Mutations in a 76-residue minibinder against a bacterial acetyltransferase

The target is an acetyltransferase from the Terrabacteria group, and the sequence shown may be one domain of it. No binding measurement stands behind this account: every structure and every effect described is a computed prediction.

Target sequence: MNADDYIIRLERTEDHREVENLVRESFWNVYRLGCSEHYVLHVLRDDPAFIKELDFVMEQDGRLIGQNMLMKTVIEADDGKVIPVLTMGPISITPELKRKGYGKALLAYSLEKATGLGYGAVLLEGNIGFYGKCGFTYAREFGIPATMTCRKAWMTPFSSARN

Starting design: MRRYRVRMVNRKSGRELLDRVLEVPRALQVLPALRELVAEHGYEIVSLGDERDDGTWEFFKSKSDPDVEVTLREVA

In silico complex, binder last:
Amino acid sequence: MNADDYIIRLERTEDHREVENLVRESFWNVYRLGCSEHYVLHVLRDDPAFIKELDFVMEQDGRLIGQNMLMKTVIEADDGKVIPVLTMGPISITPELKRKGYGKALLAYSLEKATGLGYGAVLLEGNIGFYGKCGFTYAREFGIPATMTCRKAWMTPFSSARN
Amino acid sequence: MRRYRVRMVNRKSGRELLDRVLEVPRALQVLPALRELVAEHGYEIVSLGDERDDGTWEFFKSKSDPDVEVTLREVA
Repeated sequence: MNADDYIIRLERTEDHREVENLVRESFWNVYRLGCSEHYVLHVLRDDPAFIKELDFVMEQDGRLIGQNMLMKTVIEADDGKVIPVLTMGPISITPELKRKGYGKALLAYSLEKATGLGYGAVLLEGNIGFYGKCGFTYAREFGIPATMTCRKAWMTPFSSARN
Repeated sequence: MRRYRVRMVNRKSGRELLDRVLEVPRALQVLPALRELVAEHGYEIVSLGDERDDGTWEFFKSKSDPDVEVTLREVA
């Protein structure tokens, strides 16, 4: 499928129900029976960590086919310093279009916009086989993350950071 | 604090099994609190429906008892 037939833009209020349906369909029965990721996304828009300027949808032929949001978080360094970084909320591509480059394109766009806002790193837990193709590597390979103490949820074998 | 009304109702009989208000500091914390409350009454939330027009979220317990509906709605 031709990837240049899509548009990436900021989520609008009128998109909320369609975005939540997209997330539900993308995560349904993936990790457990049913899912709750669409509810999590719903409440994250009201969370203090939410960044409106980093809340994206991907649109093709008048239909939403993807969504991604980046959120504020922190890393606690070994010396106790708190370093502001980003993490990702749910990222979704409609099931029919998975594995066709749309996810990589959406993520690349999101990271470019995050850099434009002055953010230097994004940490996530995920499959290094996929995120490695998107320019992520293990956090320990950036030197600074290798010397830092992270919260348990951030120091998994699949943690990734982008400078 | 954020306040949420939780109801558990048997859809067939109309019997109300639970009607409670949960209070949490942030909306993100309501789902863990809800799961704990429901579990104390012997049920497990398995899936979410969509938000209704009035802001009510529907939850369904496990497949073993599909007649019990759990709903959640933020209140003043």

The starting minibinder meets the target through one helix, several strands and the loops between them. In the model, the helix places Ala27, Leu28, Val30 and Leu31 against target residues Val43, Leu44 and Tyr39. Tyr39 is a shared hydrophobic and aromatic surface, also touched by the binder's Leu48, Trp57 and Leu72. On strand 3, Val46 lies against target Leu33, Ser47 against Trp28 and Gly34, and Leu48 also reaches Ser36 and His38. Charged pairs surround this center: binder Arg2 with target Asp46, Arg26 with Asp47, Asp50 with Arg24, and Asp53 with Arg17. One contact looks awkward, because binder Glu51 sits near target Glu20, which is also negative.

Each trial below is compared with the template, the best design so far. The starting design is the first template, and a trial's mutations are carried forward only if it is computed to be better.

Trial 1. Four mutations are made together: alanine 27 to valine, valine 30 to isoleucine, leucine 31 to isoleucine, and glutamate 51 to glutamine. In the template, helix residue Ala27 lies against target Val43, while Val30 and Leu31 lie against Tyr39. Loop residue Glu51 uses its backbone to hydrogen-bond target Arg17 and sits near Glu20. The set is computed to be unfavorable. The prediction no longer settles on a binding position, so no new contacts can be read. A likely reason is that bulkier or reshaped side chains fit poorly on a close-packed helix face, but the four are not separated. The template is unchanged.

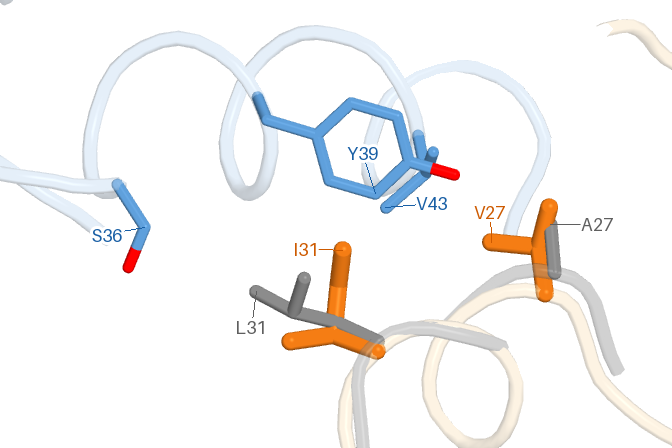
Leucine 31 to isoleucine and alanine 27 to valine, laid onto the earlier design's pose, near target Ser36, Tyr39 and Val43; the old side chains are gray, the new ones orange and the target's residues blue. In every panel, a dashed line is a polar contact in that particular model; only those that persist from model to model count as bonds in the text.

Trial 2. The single mutation is tryptophan 57 to isoleucine, on strand 4. Trp57 lies against target Tyr39 and His42, offering a broad aromatic surface to two ring-bearing residues. Replacing it is computed to be unfavorable, and the predicted complex loses its defined binding position. Isoleucine is hydrophobic but smaller and has no ring, so it probably cannot cover the same area. Tryptophan 57 stays in the template.

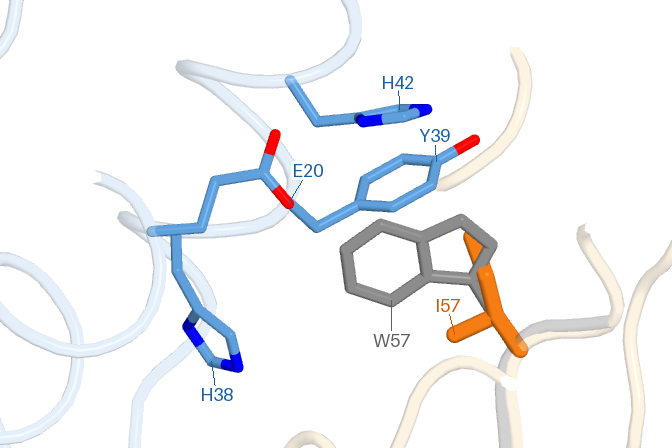
Tryptophan 57 to isoleucine, laid onto the earlier design's pose, with target Glu20, His38, Tyr39 and His42.

Trial 3. Loop residue aspartate 53 is changed to leucine. Asp53 forms a salt bridge with target Arg17, and leucine has no charge with which to replace it. The mutation is computed to be neutral, and the template is kept. Leu53 finds no steady contact on the target. The salt bridge is indeed gone, yet little changes overall, which suggests that this charged pair adds little to predicted binding.

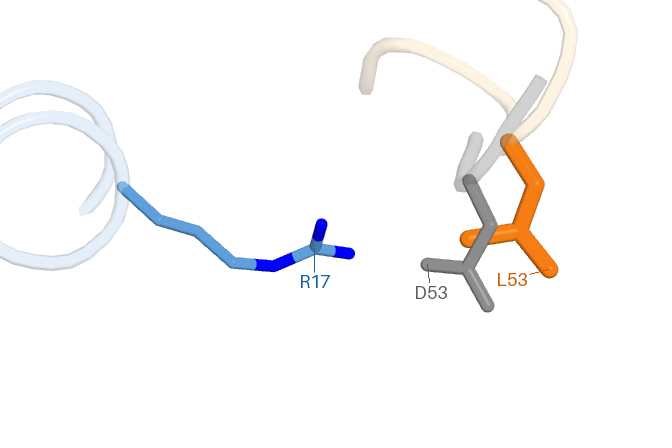
Aspartate 53 to leucine, with target Arg17.

Trial 4. Four mutations are combined: arginine 26 to leucine, leucine 28 to valine, glutamate 51 to lysine, and lysine 63 to arginine. Arg26, in the loop before the helix, pairs with target Asp47. Leu28 lies against Leu44, Glu51 holds Arg17 through its backbone, and Lys63 only grazes Leu33. Together the mutations are computed to be unfavorable, again with no dependable binding position. Losing the positive charge opposite Asp47 may contribute, as may the smaller residue at 28, but the combination cannot say which matters. None is carried forward.

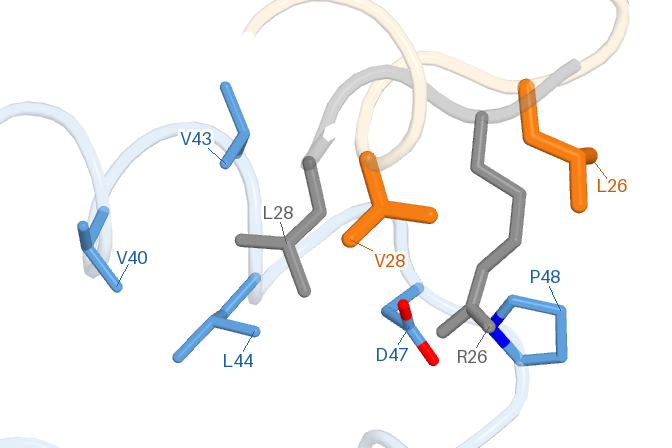
Leucine 28 to valine and arginine 26 to leucine, with target Val40, Val43, Leu44, Asp47 and Pro48.

Trial 5. Tryptophan 57 is tested again, this time as serine. The template's tryptophan still covers target Tyr39 and His42 from strand 4; serine is small and polar. The change is computed to be unfavorable, and the modelled complex once more lacks a settled position. The likely reason is the loss of a large aromatic surface, which fits the result with isoleucine as well. The template keeps Trp57.

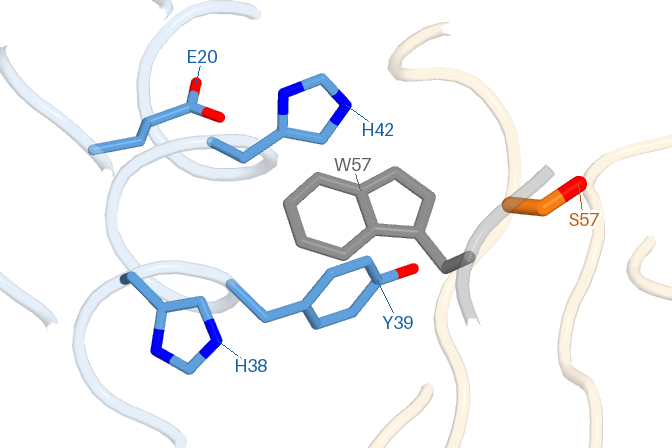
Tryptophan 57 to serine, with target Glu20, His38, Tyr39 and His42.

Trial 6. Lysine 63 to valine is the only mutation. Lys63 lies in a loop at the edge of the interface, where it grazes target Leu33. Its replacement is computed to be neutral, so the template does not change. Val63 touches Leu33 just as lightly. Elsewhere, binder Arg35 gains a hydrogen bond to target Ser36, while Asp53 loses its salt bridge with Arg17. A residue with so little contact probably has little influence, whether it is charged or hydrophobic.

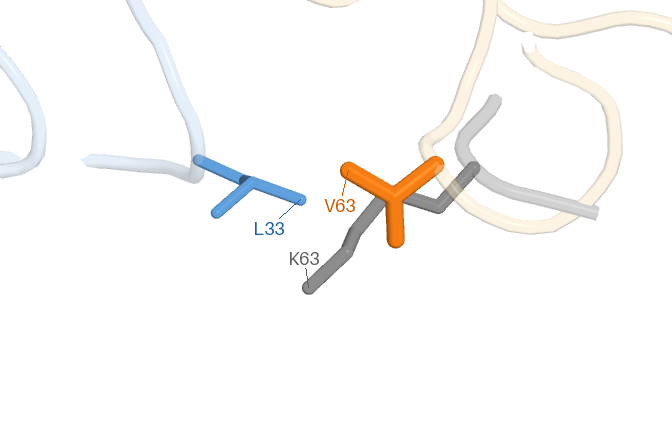
Lysine 63 to valine, with target Leu33.

Trial 7. This trial combines arginine 26 to tyrosine, glycine 49 to asparagine, glutamate 51 to serine, and tryptophan 57 to histidine. In the template, Arg26 pairs with target Asp47, loop residue Gly49 lightly touches His38, Glu51 holds Arg17 through its backbone, and Trp57 covers Tyr39 and His42. The combination is computed to be unfavorable, and no reliable binding position emerges. Histidine keeps a ring at 57 but a smaller, more polar one, which may not be enough; the other three mutations could share the blame. The template stands.

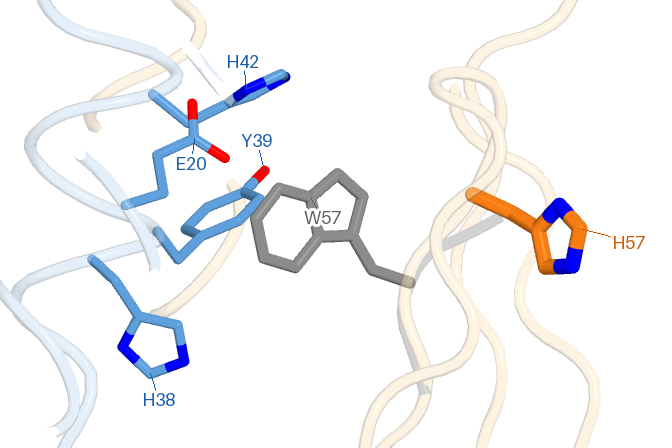
Tryptophan 57 to histidine, laid onto the earlier design's pose, with target Glu20, His38, Tyr39 and His42.

Trial 8. Strand 3 residue serine 47 becomes alanine. Ser47 rests against target Trp28 and Gly34. The mutation is computed to be neutral and is not carried forward. Ala47 keeps its contact with Trp28 but not the one with Gly34, and the Asp53 salt bridge with Arg17 is again absent. Both side chains are small, which probably explains why either is tolerated here.

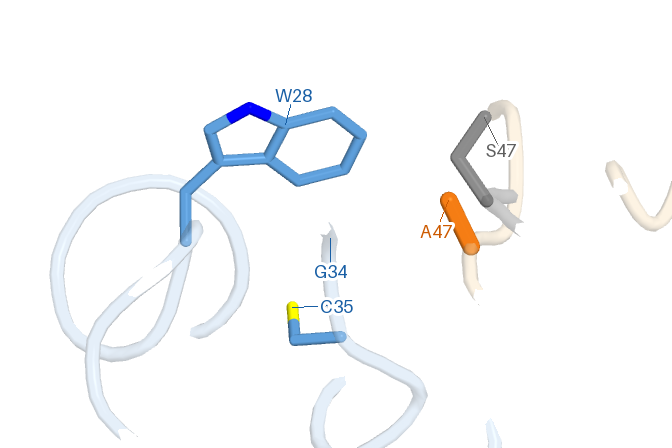
Serine 47 to alanine, with target Trp28, Gly34 and Cys35.

Trial 9. Four mutations come together: tyrosine 4 to tryptophan, glutamate 16 to valine, aspartate 50 to glutamate, and glutamate 51 to arginine. Tyr4, on strand 1, only grazes target Tyr39, and Glu16 sits in a loop without steady target contact. Asp50 pairs with Arg24, while Glu51 holds Arg17 through its backbone and faces the like charge of Glu20. The set is computed to be favorable, and all four mutations enter the template. Trp4 now lies firmly against Tyr39. Arg51 forms a salt bridge with Glu20 and both hydrogen-bonds and covers His42, keeping its backbone bond to Arg17 despite the like charge there. Glu50 only skims Asn21 and Arg24, and Val16 still touches nothing steadily. Ala27 gains a backbone hydrogen bond to Tyr39 and Trp57 a contact with His38, while Arg2 loses Asp46 and Leu72 loses its packing on Tyr39. Reversing the charge opposite Glu20 is a plausible benefit, though the trial does not isolate it.

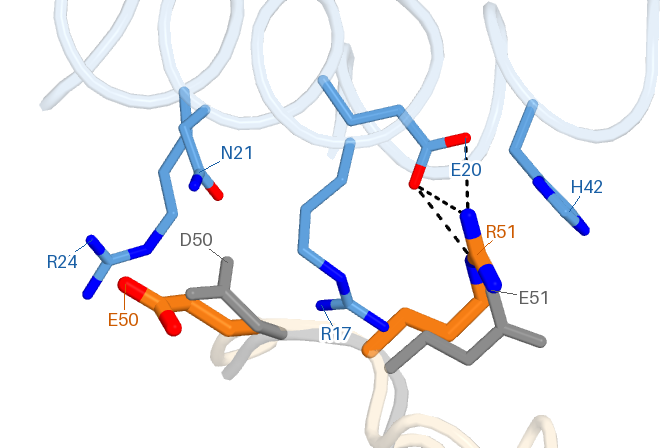
Glutamate 51 to arginine and aspartate 50 to glutamate, with target Arg17, Glu20, Asn21, Arg24 and His42.

Trial 10. Phenylalanine 60, on strand 4, is changed to tryptophan. Phe60 lies against target Trp28, an aromatic pairing at the interface edge. The larger ring is computed to be neutral, and the template keeps phenylalanine. Trp60 makes only light contact with Trp28 and Arg24. The extra size thus brings no firmer contact, which may be why it brings no gain.

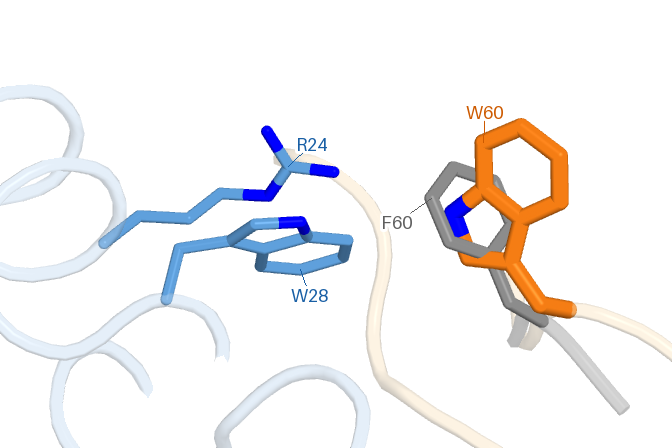
Phenylalanine 60 to tryptophan, with target Arg24 and Trp28.

Trial 11. Alanine 27, on the binder's helix, is changed to serine. Ala27 makes a backbone hydrogen bond to target Tyr39 and lies against Val43. This single mutation is computed to be highly favorable, and Ser27 joins the template. Ser27 itself keeps exactly the same contacts. Around it, Arg2 regains its salt bridge with Asp46, and Trp4 now reaches Val43 as well as Tyr39. Serine is nearly as small as alanine, so it plausibly fits the same space, but the contacts do not fully explain so large a gain.

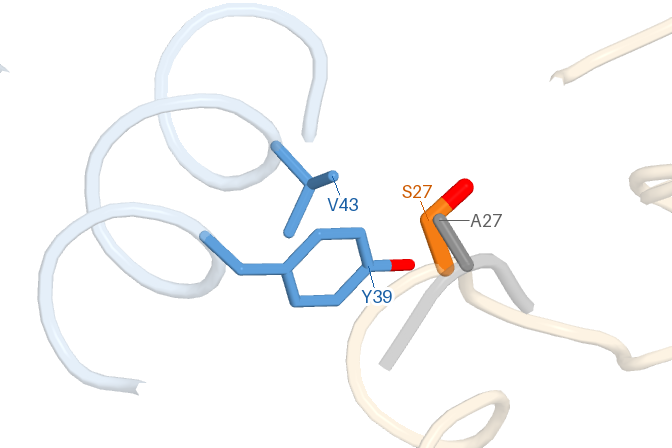
Alanine 27 to serine, with target Tyr39 and Val43.

Trial 12. On strand 4, phenylalanine 59 is replaced by valine. Phe59 has no steady contact with the target. The mutation is computed to be favorable, and Val59 is carried forward. Valine does not meet the target either, and the one recorded shift is that Leu28 no longer lies against Val43. The interface therefore offers no explanation; an effect within the binder itself is possible, but is not shown.

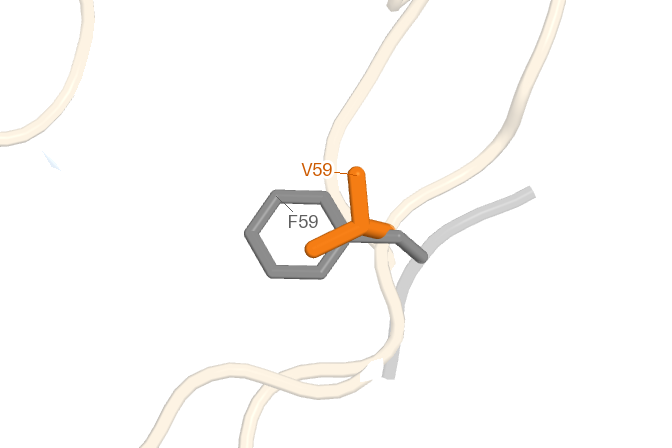
Phenylalanine 59 to valine, with no target residue close enough to be drawn.

Trial 13. Four mutations are combined: tryptophan 4 to tyrosine, leucine 28 to phenylalanine, leucine 48 to isoleucine, and phenylalanine 60 to histidine. In the template, Trp4 covers target Tyr39 and Val43, Leu28 lies against Val40, and Phe60 meets Trp28. Leu48 bonds backbone to backbone with Cys35, makes a backbone hydrogen bond to His38 and rests against Tyr39. The set is computed to be highly unfavorable, and none of it is kept. Tyr4 and His60 retain only faint contacts, and Phe28 spreads thinly over Val43, Leu44 and Asp47. Ile48 keeps its backbone bonds and touches Ser36 and Tyr39. Arg51 loses His42, and Ser27 exchanges its backbone bond to Tyr39 for a side-chain bond to the backbone of Val43. Weaker hydrophobic and aromatic cover is a likely cause, though no single mutation can be blamed.

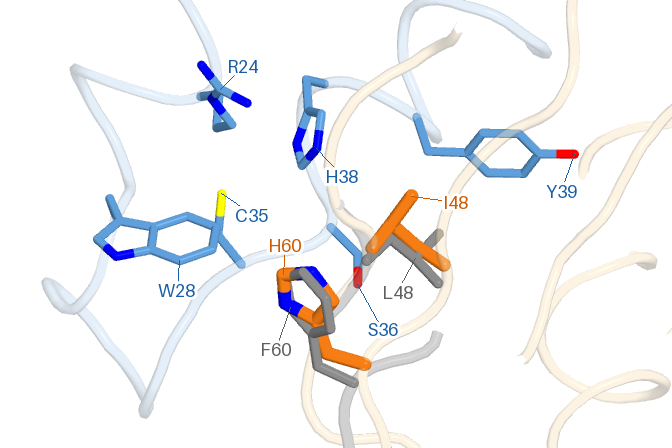
Leucine 48 to isoleucine and phenylalanine 60 to histidine, with target Arg24, Trp28, Cys35, Ser36, His38 and Tyr39.

Trial 14. Leucine 22, on strand 2, is changed to isoleucine. Leu22 has no steady contact with the target. The mutation is computed to be neutral, leaving the template as it is. Ile22 remains away from the target, although Val30 loses its contact with Tyr39 in this model. The two side chains are equal in size and similarly hydrophobic, which probably makes the exchange easy to accept.

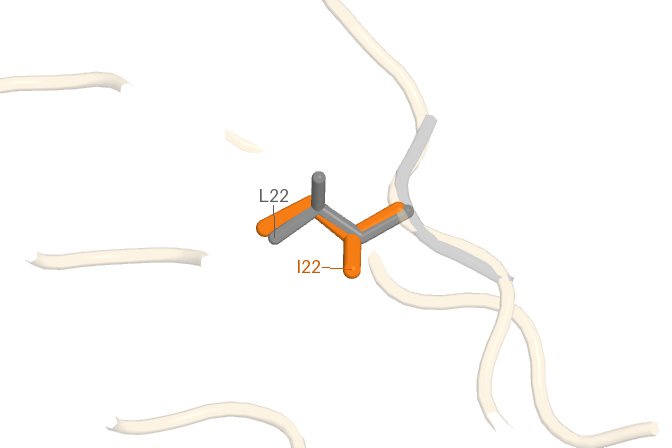
Leucine 22 to isoleucine, with no target residue close enough to be drawn.

Trial 15. Strand 5 residue valine 70 becomes threonine. Val70 does not touch the target steadily. The outcome is computed to be neutral, and valine stays in the template. Thr70 makes no steady contact either, while Phe60 loses its packing against Trp28. Threonine is close to valine in size though more polar, so similar bulk may be enough at this position.

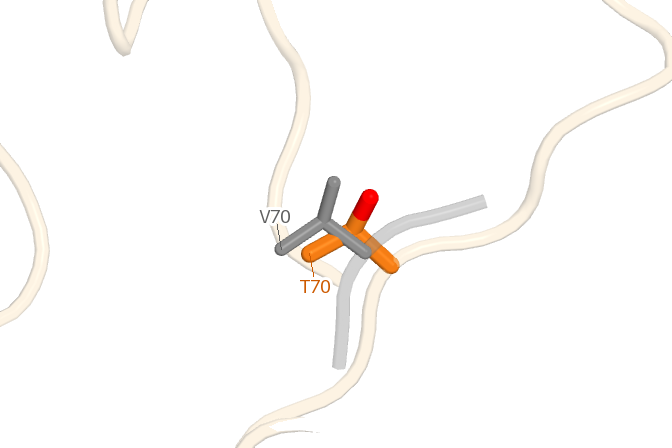
Valine 70 to threonine, with no target residue close enough to be drawn.

Trial 16. Leucine 72, also on strand 5, is changed to glutamine. In the current template Leu72 only brushes target Tyr39. The mutation is computed to be highly unfavorable and is dropped. Gln72 brushes Tyr39 just as lightly, and Val30 loses its contact with that residue. Since the same Val30 loss accompanies a neutral result in trial 14, it does not account for this one. Putting a polar side chain in place of a hydrophobic one is the likelier problem, but the contacts do not show how it does harm.

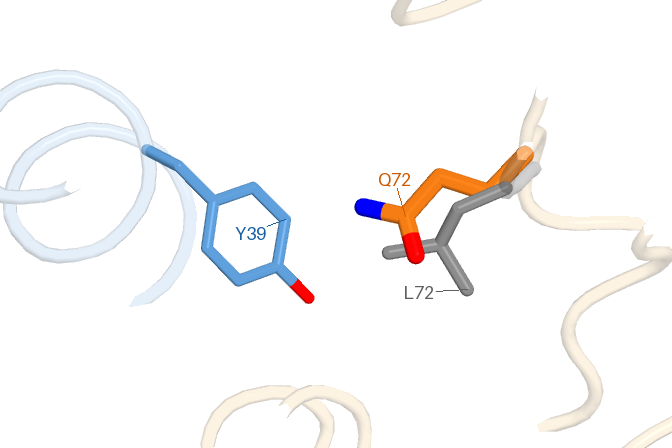
Leucine 72 to glutamine, with target Tyr39.

Trial 17. Asparagine 10, on strand 1, is changed to aspartate. Asn10 has no steady target contact. Adding a negative charge here is computed to be neutral, and the template is retained. Asp10 also stays clear of the target, so the new charge probably has no close partner there to help or repel.

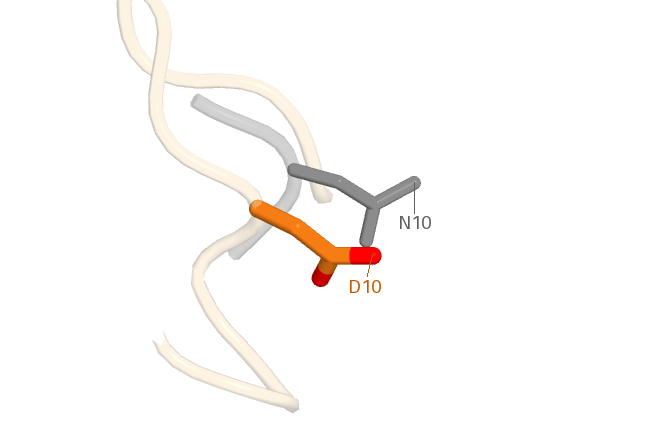
Asparagine 10 to aspartate, with no target residue close enough to be drawn.

Trial 18. Loop residue serine 64 becomes glycine. Ser64 makes no steady contact with the target. The mutation is computed to be neutral and is not adopted. Gly64 is equally uninvolved, and no other contact changes, which is consistent with a position outside the interface.

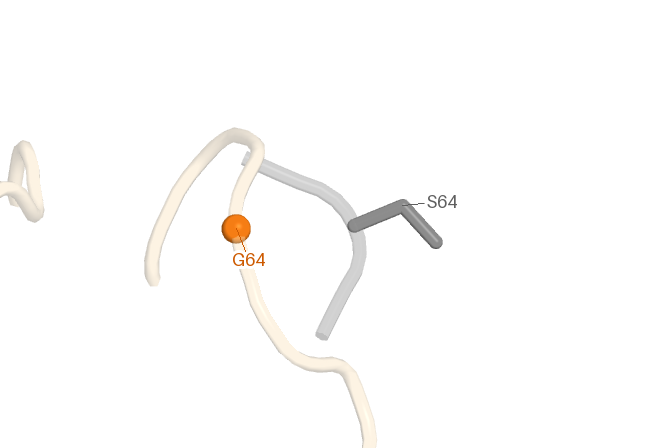
Serine 64 to glycine, with the old binder laid onto the new pose and no target residue close enough to be drawn.

The best design overall is the template established in trial 12. It differs from the start by tryptophan 4, valine 16, serine 27, glutamate 50, arginine 51 and valine 59, and it is computed to be far better than the starting design.

Final design: MRRWRVRMVNRKSGRVLLDRVLEVPRSLQVLPALRELVAEHGYEIVSLGERRDDGTWEVFKSKSDPDVEVTLREVA

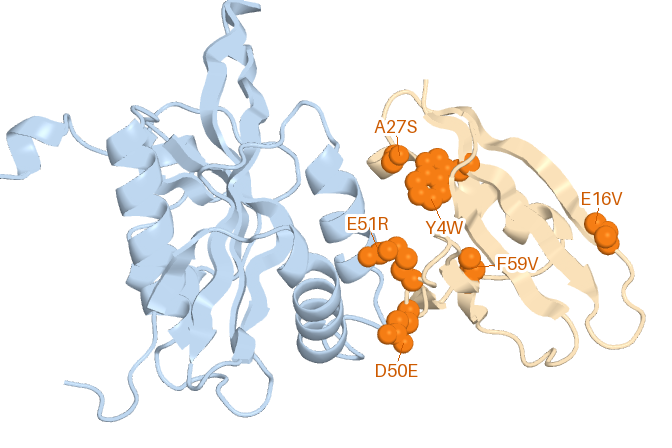
The whole final complex, with the target pale blue, the binder pale orange and the side chains that differ from the start shown as orange spheres.

What this target wants from a binder, so far as the predictions can say, is a hydrophobic and aromatic center around Tyr39 with matched charges at its rim. Position 57 is the clearest case. The predictions favor tryptophan against Tyr39, His42 and His38; isoleucine and serine each fail alone, and histidine fails in company. Position 4 also appears to suit tryptophan, although it arrives and is removed only alongside other mutations.

On the helix, position 27 favors a small residue, and serine is clearly preferred to alanine. Valine there appears only in a losing group. Leucine 28, valine 30 and leucine 31 are best left as hydrophobic residues of their present shape, a cautious reading because their replacements are never tested singly. The same caution applies to leucine 48. Leucine 72 should stay hydrophobic, since glutamine alone is strongly disfavored.

At the rim, the target's acidic residues call for positive partners: arginine 2 for Asp46, arginine 26 for Asp47 and arginine 51 for Glu20. Arginine 51 comes in a winning group, whereas lysine, also positive, comes in a losing one, so charge alone may not suffice. Arginine 2 is never varied. The bridge from aspartate 53 to Arg17 looks dispensable.

Elsewhere there is freedom. Position 47 accepts serine or alanine, position 60 accepts phenylalanine or tryptophan, and position 63 accepts lysine or valine. Valine 59 is a reminder that a residue without target contact can still matter. The main things to avoid are shrinking the aromatic surface at 57, placing a polar residue at 72, and changing several close-packed positions at once.